# Designing a minibinder against a PilZ protein

How does a small protein grip a surface that is partly greasy and partly charged? The site on this target, the type IV pilus assembly protein PilZ from Terriglobales, includes a helix that exposes valine, alanine and glycine, with acidic and basic side chains nearby. A binder has to fit the nonpolar surface while compensating for any charge it shields from water.

Target sequence: MNMDDRRKFERIALPDSTKVFAHDKQGERLGRVRVIGRGGLLIETRQAFDPGSHHELVLVDDTEGIKRPVPAVARYITPQGIGFEFETLEPDAAVEIGVIIGKYYSATAGH

Starting binder, a helical design of 67 residues: SSDDVILIAYDIYRIFPGGEAGEKELSPEELEEKAKEIKEEIKKHPPGIRERLLRLLEEGIERKKQQ

In silico complex, binder last:
């Protein structure tokens, strides 16, 4: 096992072809997940979010059969979208986040 | 912790990929050693999540055998 500390803090950019999305708790699509890591994710969206606001995002990856509520806090706004920080994750959410990161890790060279 | 669970699932999928992606080629001995290390980490977790992580690992090992 190499580079454990680096992996612990890395975020990866998902390839443009990736079909990983975030929905709100009502089931409406917020946007595509562009970046994901152990501490949070970035959603490509035009919807406004107040920094510091709490949300229950639904992480969706149909290829892996993932549809998982993930509590998160909106942290920053970029031209690409909104960055969220995960709050306390249920174990199933943690597993599924790890699967997504691992699945796309080699495609992005660890960004 | 949730960070530990994320790391375990990530390592399983990175080392024993479900398809196209994967780490550099490891020898059969290295793969066996990694599997033992992952199993030891899995044992530290409650039965429910432990079973899920073990299933993920077993599926990954089987995929790797198919090459």
């Amino acid at each position: 096992m190499n580079m454990d500390d680096r992996r612990k803090f890395e975020r990866i950019a998902l390839p443009d072809s990736t079909k990983v999305f975030a929905h709100d708790k009502q089931g409406e699509r917020l946007g595509r997940v562009r970046v994901i890591g152990r501490g949070g994710l970035l959603i490509e969206t035009r919807q406004a979010f107040d920094p510091g606001s709490h949300h229950e995002l639904v992480l969706v990856d149909d290829t892996e059969g993932i549809k998982r509520p993930v509590p998160a806090v909106a942290r920053y706004i970029t031209p690409q979208g909104i960055g969220f920080e995960f709050e306390t994750l249920e174990p199933d959410a943690a597993v599924e986040i790890g699967v997504i990161i691992g699945k796309y890790y080699s495609a992005t060279a660890g960004h | 912790s949730s960070d530990d669970v994320i790391l375990i699932a990530y390592d399983i999928y990175r080392i024993f990929p479900g398809g196209e992606a994967g780490e550099k080629e490891l020898s059969p001995e290295e793969l066996e050693e990694k599997a033992k290390e992952i199993k030891e980490e899995i044992k530290k977790h409650p039965p429910g999540i432990r079973e899920r992580l073990l299933r993920l690992l077993e599926e990954g090992i089987e995929r790797k055998k198919q090459q």

All structures and outcomes here are computed rather than measured, so they may be mistaken. Each variant is made from the current lead and compared with it, beginning with the starting design.

## R14K

Q: Arg14, in the binder's first helix, rests against the target's Tyr105. What happens when it becomes lysine?

A: Predicted binding is much weaker. Lys14 keeps the positive charge but makes no lasting contact with the target. Arginine's longer reach and flat guanidinium group probably suit the aromatic ring in a way that lysine's amine does not.

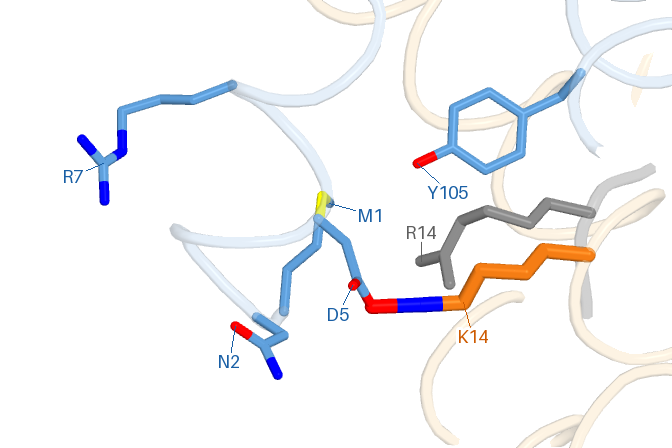
The R14K swap, with the old side chain gray, the new one orange and target residues, including Asp5 and Tyr105, blue. The close-ups each come from a single predicted structure, whose polar contacts are dashed; some don't hold up in repeat predictions, and the text doesn't count them.

## A21L

Q: Ala21, in a binder loop, only grazes the target's Ser106. How does leucine fare there?

A: The variant scores about level with the current lead and is not kept. Leu21 finds no steady partner, which suggests that this position is too peripheral for extra nonpolar surface to be buried.

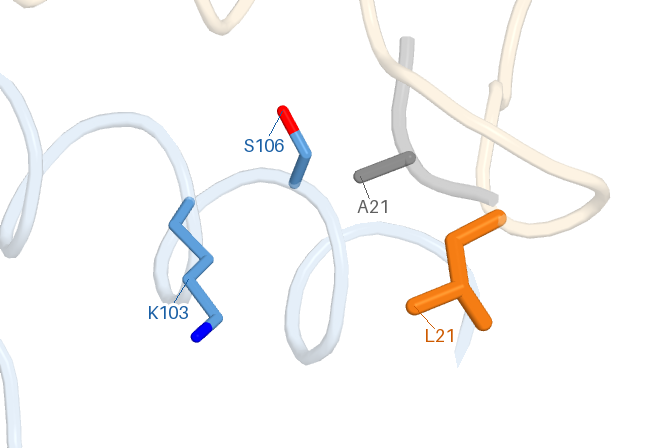
The A21L swap, shown with target residues Lys103 and Ser106.

## L7I+Y13Q

Q: In the binder's first helix, Leu7 touches target Arg38, while Tyr13 hydrogen-bonds to target Glu64 and lies over Val99, Gly102 and Lys103. What if they become isoleucine and glutamine?

A: Predicted binding is essentially unchanged, and the current lead stays. Ile7 reaches the target's Met3 and Arg6 as well as Arg38. Gln13 keeps only Val99 and Gly102, and binder Arg52 loses both its salt bridge to target Glu96 and its closeness to the like-charged Arg68. Gains and losses may cancel, though neither swap is tested alone.

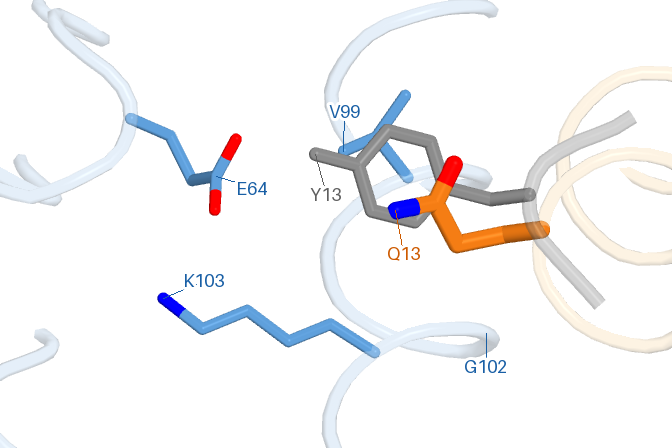
The Y13Q swap, shown with target residues Glu64, Val99, Gly102 and Lys103.

## S2F

Q: Ser2, at the start of the binder's first helix, sits against target Leu89. What does phenylalanine do in its place?

A: The modelled interface deteriorates sharply. Phe2 touches the target's Glu90, Pro91 and Ala94 in addition to Leu89, so the contacts alone do not explain the result. One possibility is that the bulky ring disturbs how the helix is seated.

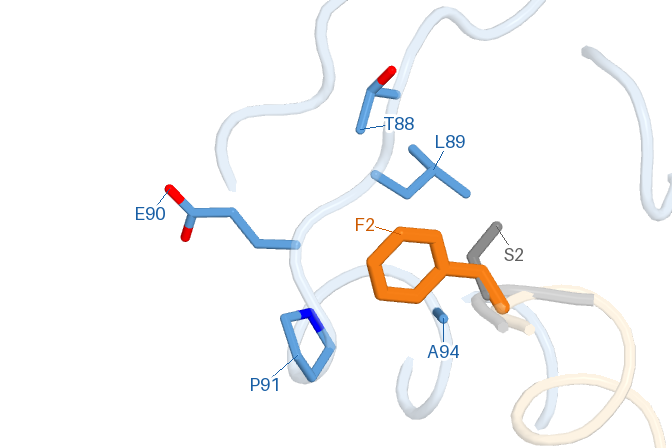
The S2F swap, shown with target residues Leu89, Glu90, Pro91 and Ala94.

## I6D

Q: Ile6, in the binder's first helix, meets the target's Arg38, Ala94 and Ile97. What follows from putting aspartate there?

A: Predicted binding hardly moves, and the swap is not carried forward. Asp6 forms a salt bridge with Arg38 and keeps Ala94, but it loses Ile97, and binder Leu56 parts from target Val99. The new charge pair plausibly makes up for the lost nonpolar contact.

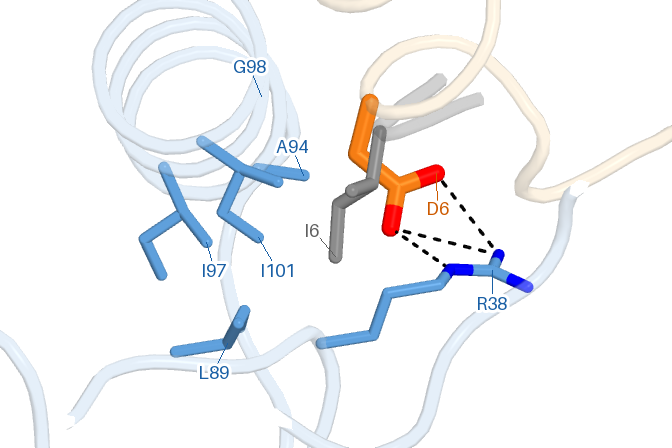
The I6D swap, shown with target residues Arg38, Ala94 and Ile97.

## L56A

Q: Leu56, in the binder's third helix, leans on target Val99. What is the effect of shortening it to alanine?

A: The swap is predicted to destabilize the complex greatly. The binder can no longer be placed reliably on the target, so its new contacts are unknown. Since the Val99 contact disappears in I6D at no net cost, leucine may also matter for holding the binder's own helices together.

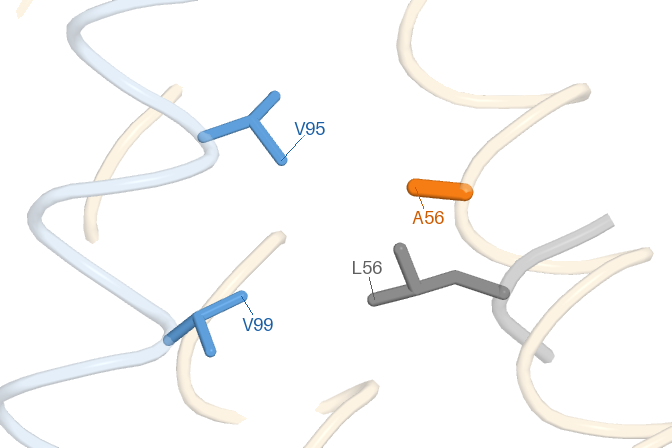
The L56A swap, shown with target residues Val95 and Val99.

## L53I

Q: Leu53, also in the binder's third helix, contacts target Val95. How does its isomer isoleucine compare?

A: It scores far below the current lead, and the arrangement of the complex becomes uncertain. The two side chains are equal in size and similarly greasy, so shape is the likely cause. Isoleucine branches next to the backbone and may not fit the space that leucine fills.

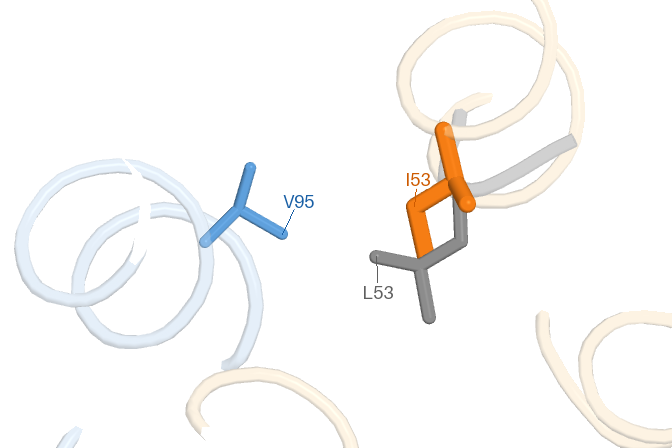
The L53I swap, shown with target residue Val95.

## K34F+L53I

Q: Lys34, in the binder's second helix, has no regular contact with the target, while Leu53 touches target Val95. What if phenylalanine at 34 accompanies isoleucine at 53?

A: Predicted binding is much weaker, again with no dependable placement of the binder. L53I alone is enough for a loss of this kind. Phe34 does not rescue it, and its own effect cannot be judged.

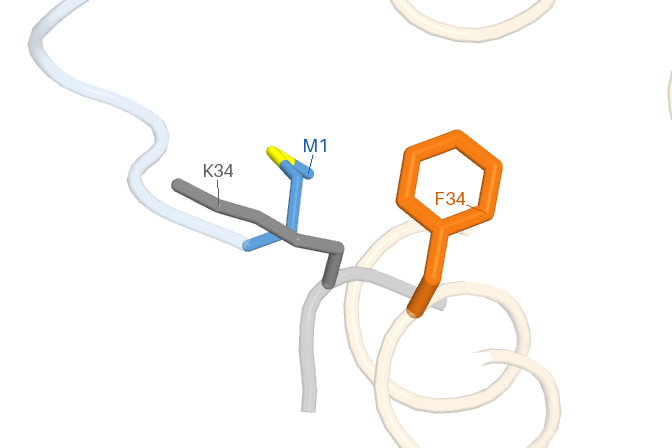
The K34F swap, shown with target residue Met1.

## D3E+L53Q

Q: Asp3, in the binder's first helix, brushes target Arg38, and Leu53 lies against target Val95. How do glutamate and glutamine fare in their places?

A: The pair is predicted to weaken binding. Neither new side chain stays in touch with the target, and binder Arg14 comes away from target Tyr105. Polar glutamine is probably a poor partner for valine, although the glutamate may share the blame.

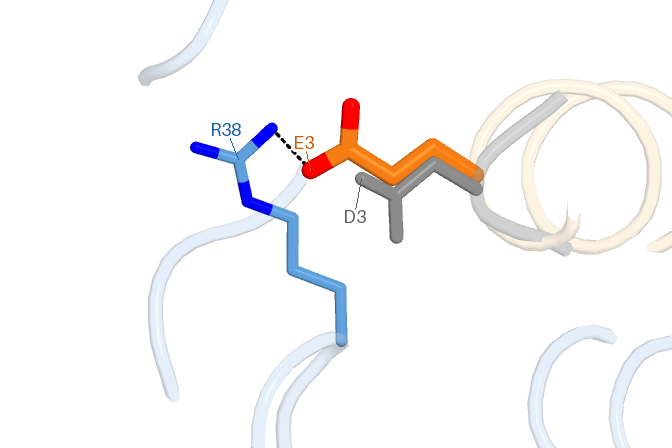
The D3E swap, shown with target residue Arg38.

## S2G

Q: What happens if binder Ser2, which touches target Leu89, becomes glycine?

A: The modelled interface deteriorates. Gly2 only skims target Ala94, and the contact between binder Arg14 and target Tyr105 is lost. Glycine has no side chain to offer Leu89, and its flexibility may fray the start of the helix.

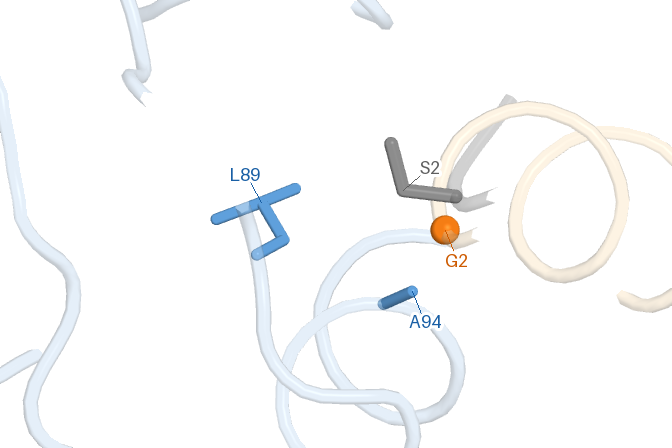
The S2G swap, shown with target residues Leu89 and Ala94.

## V5I

Q: Val5, in the binder's first helix, sits on the target's Ala94 and Val95. What does isoleucine, one carbon larger, do there?

A: The swap is predicted to strengthen binding, and this variant becomes the current lead. Ile5 keeps both contacts and also reaches target Pro91. The added carbon probably buries more of this nonpolar patch without crowding it.

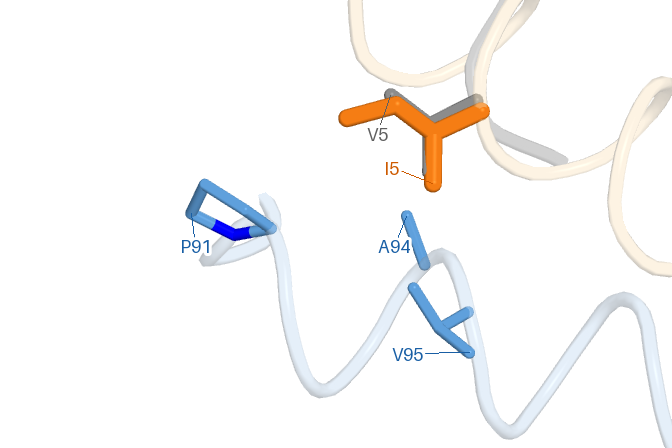
The V5I swap, shown with target residues Pro91, Ala94 and Val95.

## A9H+Y10F

Q: Midway along the binder's first helix, Ala9 faces target Val95 and Gly98, while Tyr10 nestles among target Phe9, Ile101, Gly102 and Tyr105. What if they become histidine and phenylalanine?

A: The variant scores far below the current lead, and no trustworthy binding geometry emerges. Gly98 lets the helices approach closely, likely leaving too little room for histidine. Removing the tyrosine hydroxyl may also cost something, and the two effects cannot be separated.

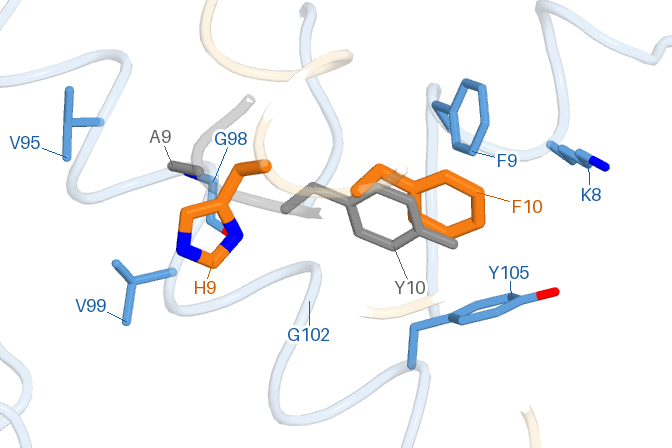
The A9H and Y10F swaps, shown with target residues Phe9, Val95, Gly98, Gly102 and Tyr105.

## S2A+I5L

Q: In the current lead, binder Ser2 lightly touches target Leu89 and Ala94, and Ile5 covers target Pro91, Ala94 and Val95. How do alanine at 2 and leucine at 5 compare?

A: The modelled interface improves, and both swaps are carried forward. Ala2 makes the same light contacts as serine, and Leu5 rests on Pro91 and Ala94. Binder Ile49 now lies against target Asp92 in place of Arg52, while binder Leu7 loses target Arg6 and binder Arg14 loses a salt bridge to target Asp5.

These shifts do not clearly explain the gain. Alanine and leucine both favor helices more than the residues they replace, so a steadier first helix is a plausible reason, with neither swap credited alone.

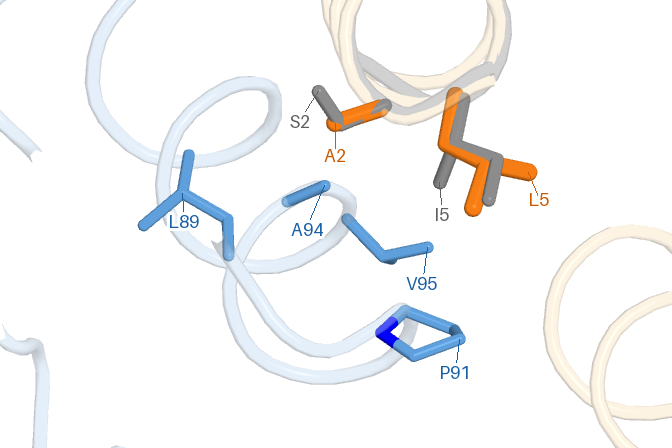
The S2A and I5L swaps, shown with target residues Leu89, Pro91, Ala94 and Val95.

## D4A

Q: Asp4, in the binder's first helix, makes only glancing contact with target Met1. What comes of changing it to alanine?

A: The swap is predicted to stabilize the complex and joins the current lead. Ala4 has no steady target contact itself. However, binder Tyr10 gains a hydrogen bond to the backbone of target Asp5, and binder Arg14 regains its salt bridge to that residue. The benefit seems indirect, perhaps because alanine supports the helix better and removes a negative charge next to binder Asp3.

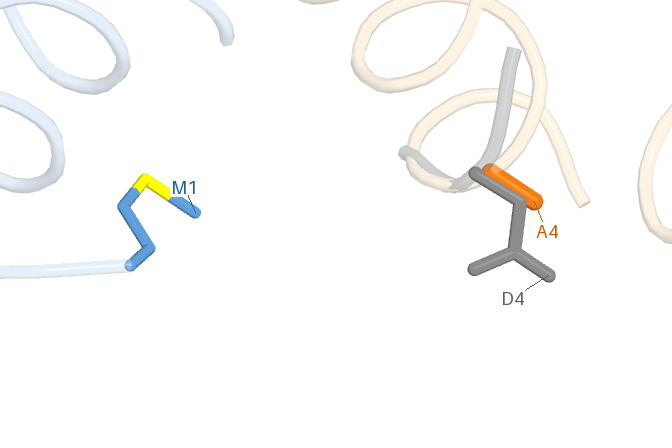
The D4A swap, shown with target residue Met1.

## I49L

Q: Ile49, in the binder's third helix, touches the target's Pro91, Asp92 and Val95. What does leucine do there?

A: Predicted binding stays about the same, and isoleucine is retained. Leu49 keeps only the Pro91 contact, which suggests that the others contribute little at this position.

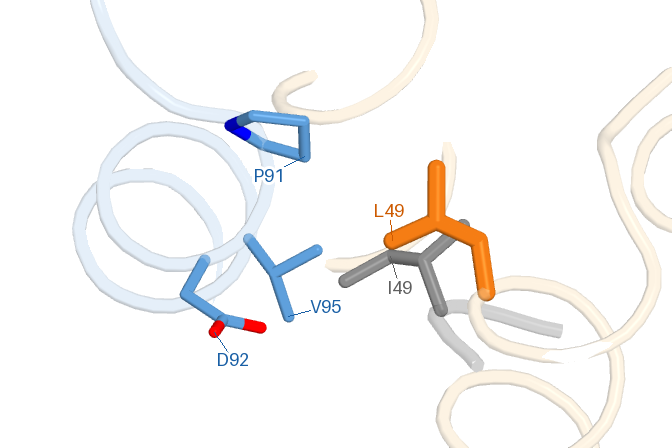
The I49L swap, shown with target residues Pro91, Asp92 and Val95.

## D3E+I6V

Q: Binder Asp3 now forms a salt bridge with target Arg38, and Ile6 fits among target Phe9, Arg38, Ala94 and Ile97. What if they become glutamate and valine?

A: The variant scores below the current lead and is dropped. Glu3 keeps the salt bridge, but Val6 no longer reaches Ile97. Binder Ala2 also loses target Leu89, and binder Tyr10 loses its hydrogen bond to target Asp5. Valine may give up nonpolar contact without the compensating charge that aspartate brings to position 6. Still, D3E appears only in variants that score lower, so it could contribute too.

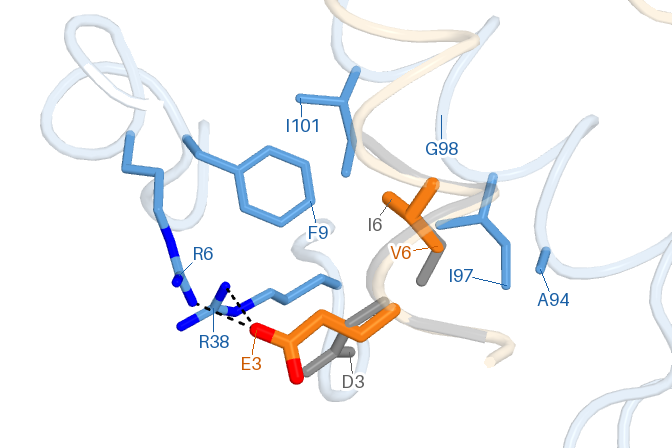
The D3E and I6V swaps, shown with target residues Phe9, Arg38, Ala94 and Ile97.

## The resulting design: S2A+D4A+V5L

The best design carries S2A+D4A+V5L, with position 5 reaching leucine by way of isoleucine. It scores far above the starting design, and its interface is predicted with confidence.

Final sequence: SADALILIAYDIYRIFPGGEAGEKELSPEELEEKAKEIKEEIKKHPPGIRERLLRLLEEGIERKKQQ

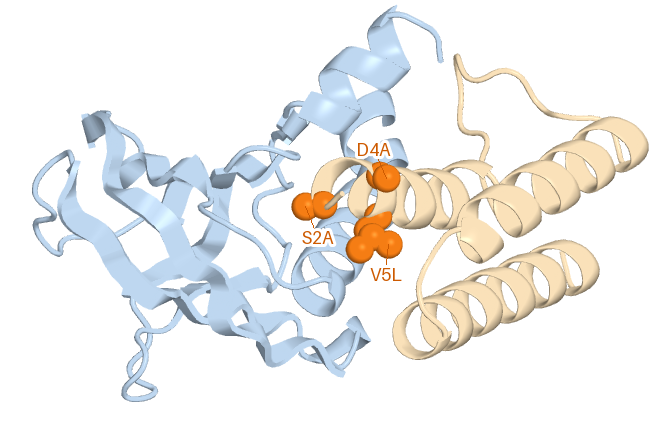
The whole final complex, with the target pale blue, the binder pale orange and the side chains that differ from the start as orange spheres.

## What this target wants from a binder

The predictions favor a well-formed first helix laid along the target's nonpolar stretch from Pro91 to Tyr105. On the binder, that means a small helix-forming residue at 2, alanine at 4 and an aliphatic side chain larger than valine at 5. Ile6 reaches target Ile97, although aspartate paired with target Arg38 scores similarly. Ala9 and Tyr10 are best kept together, over the target's Gly98 and Gly102.

From the binder's third helix, the predictions favor leucine at both 53 and 56, near target Val95 and Val99. Charge pairs border this nonpolar center: binder Asp3 with target Arg38, binder Arg14 with target Asp5, and binder Arg52 with target Asp92 and Glu96, though position 52 is never varied. Arg14 also lies against target Tyr105. Binder positions 7, 13, 21 and 49 appear more tolerant.

The predictions argue against phenylalanine or glycine at 2, lysine at 14, isoleucine at 53 and alanine at 56, and against the pairs A9H+Y10F, D3E+L53Q and D3E+I6V. In these models, matching charge or greasiness is not enough, because the shape of the side chain matters too.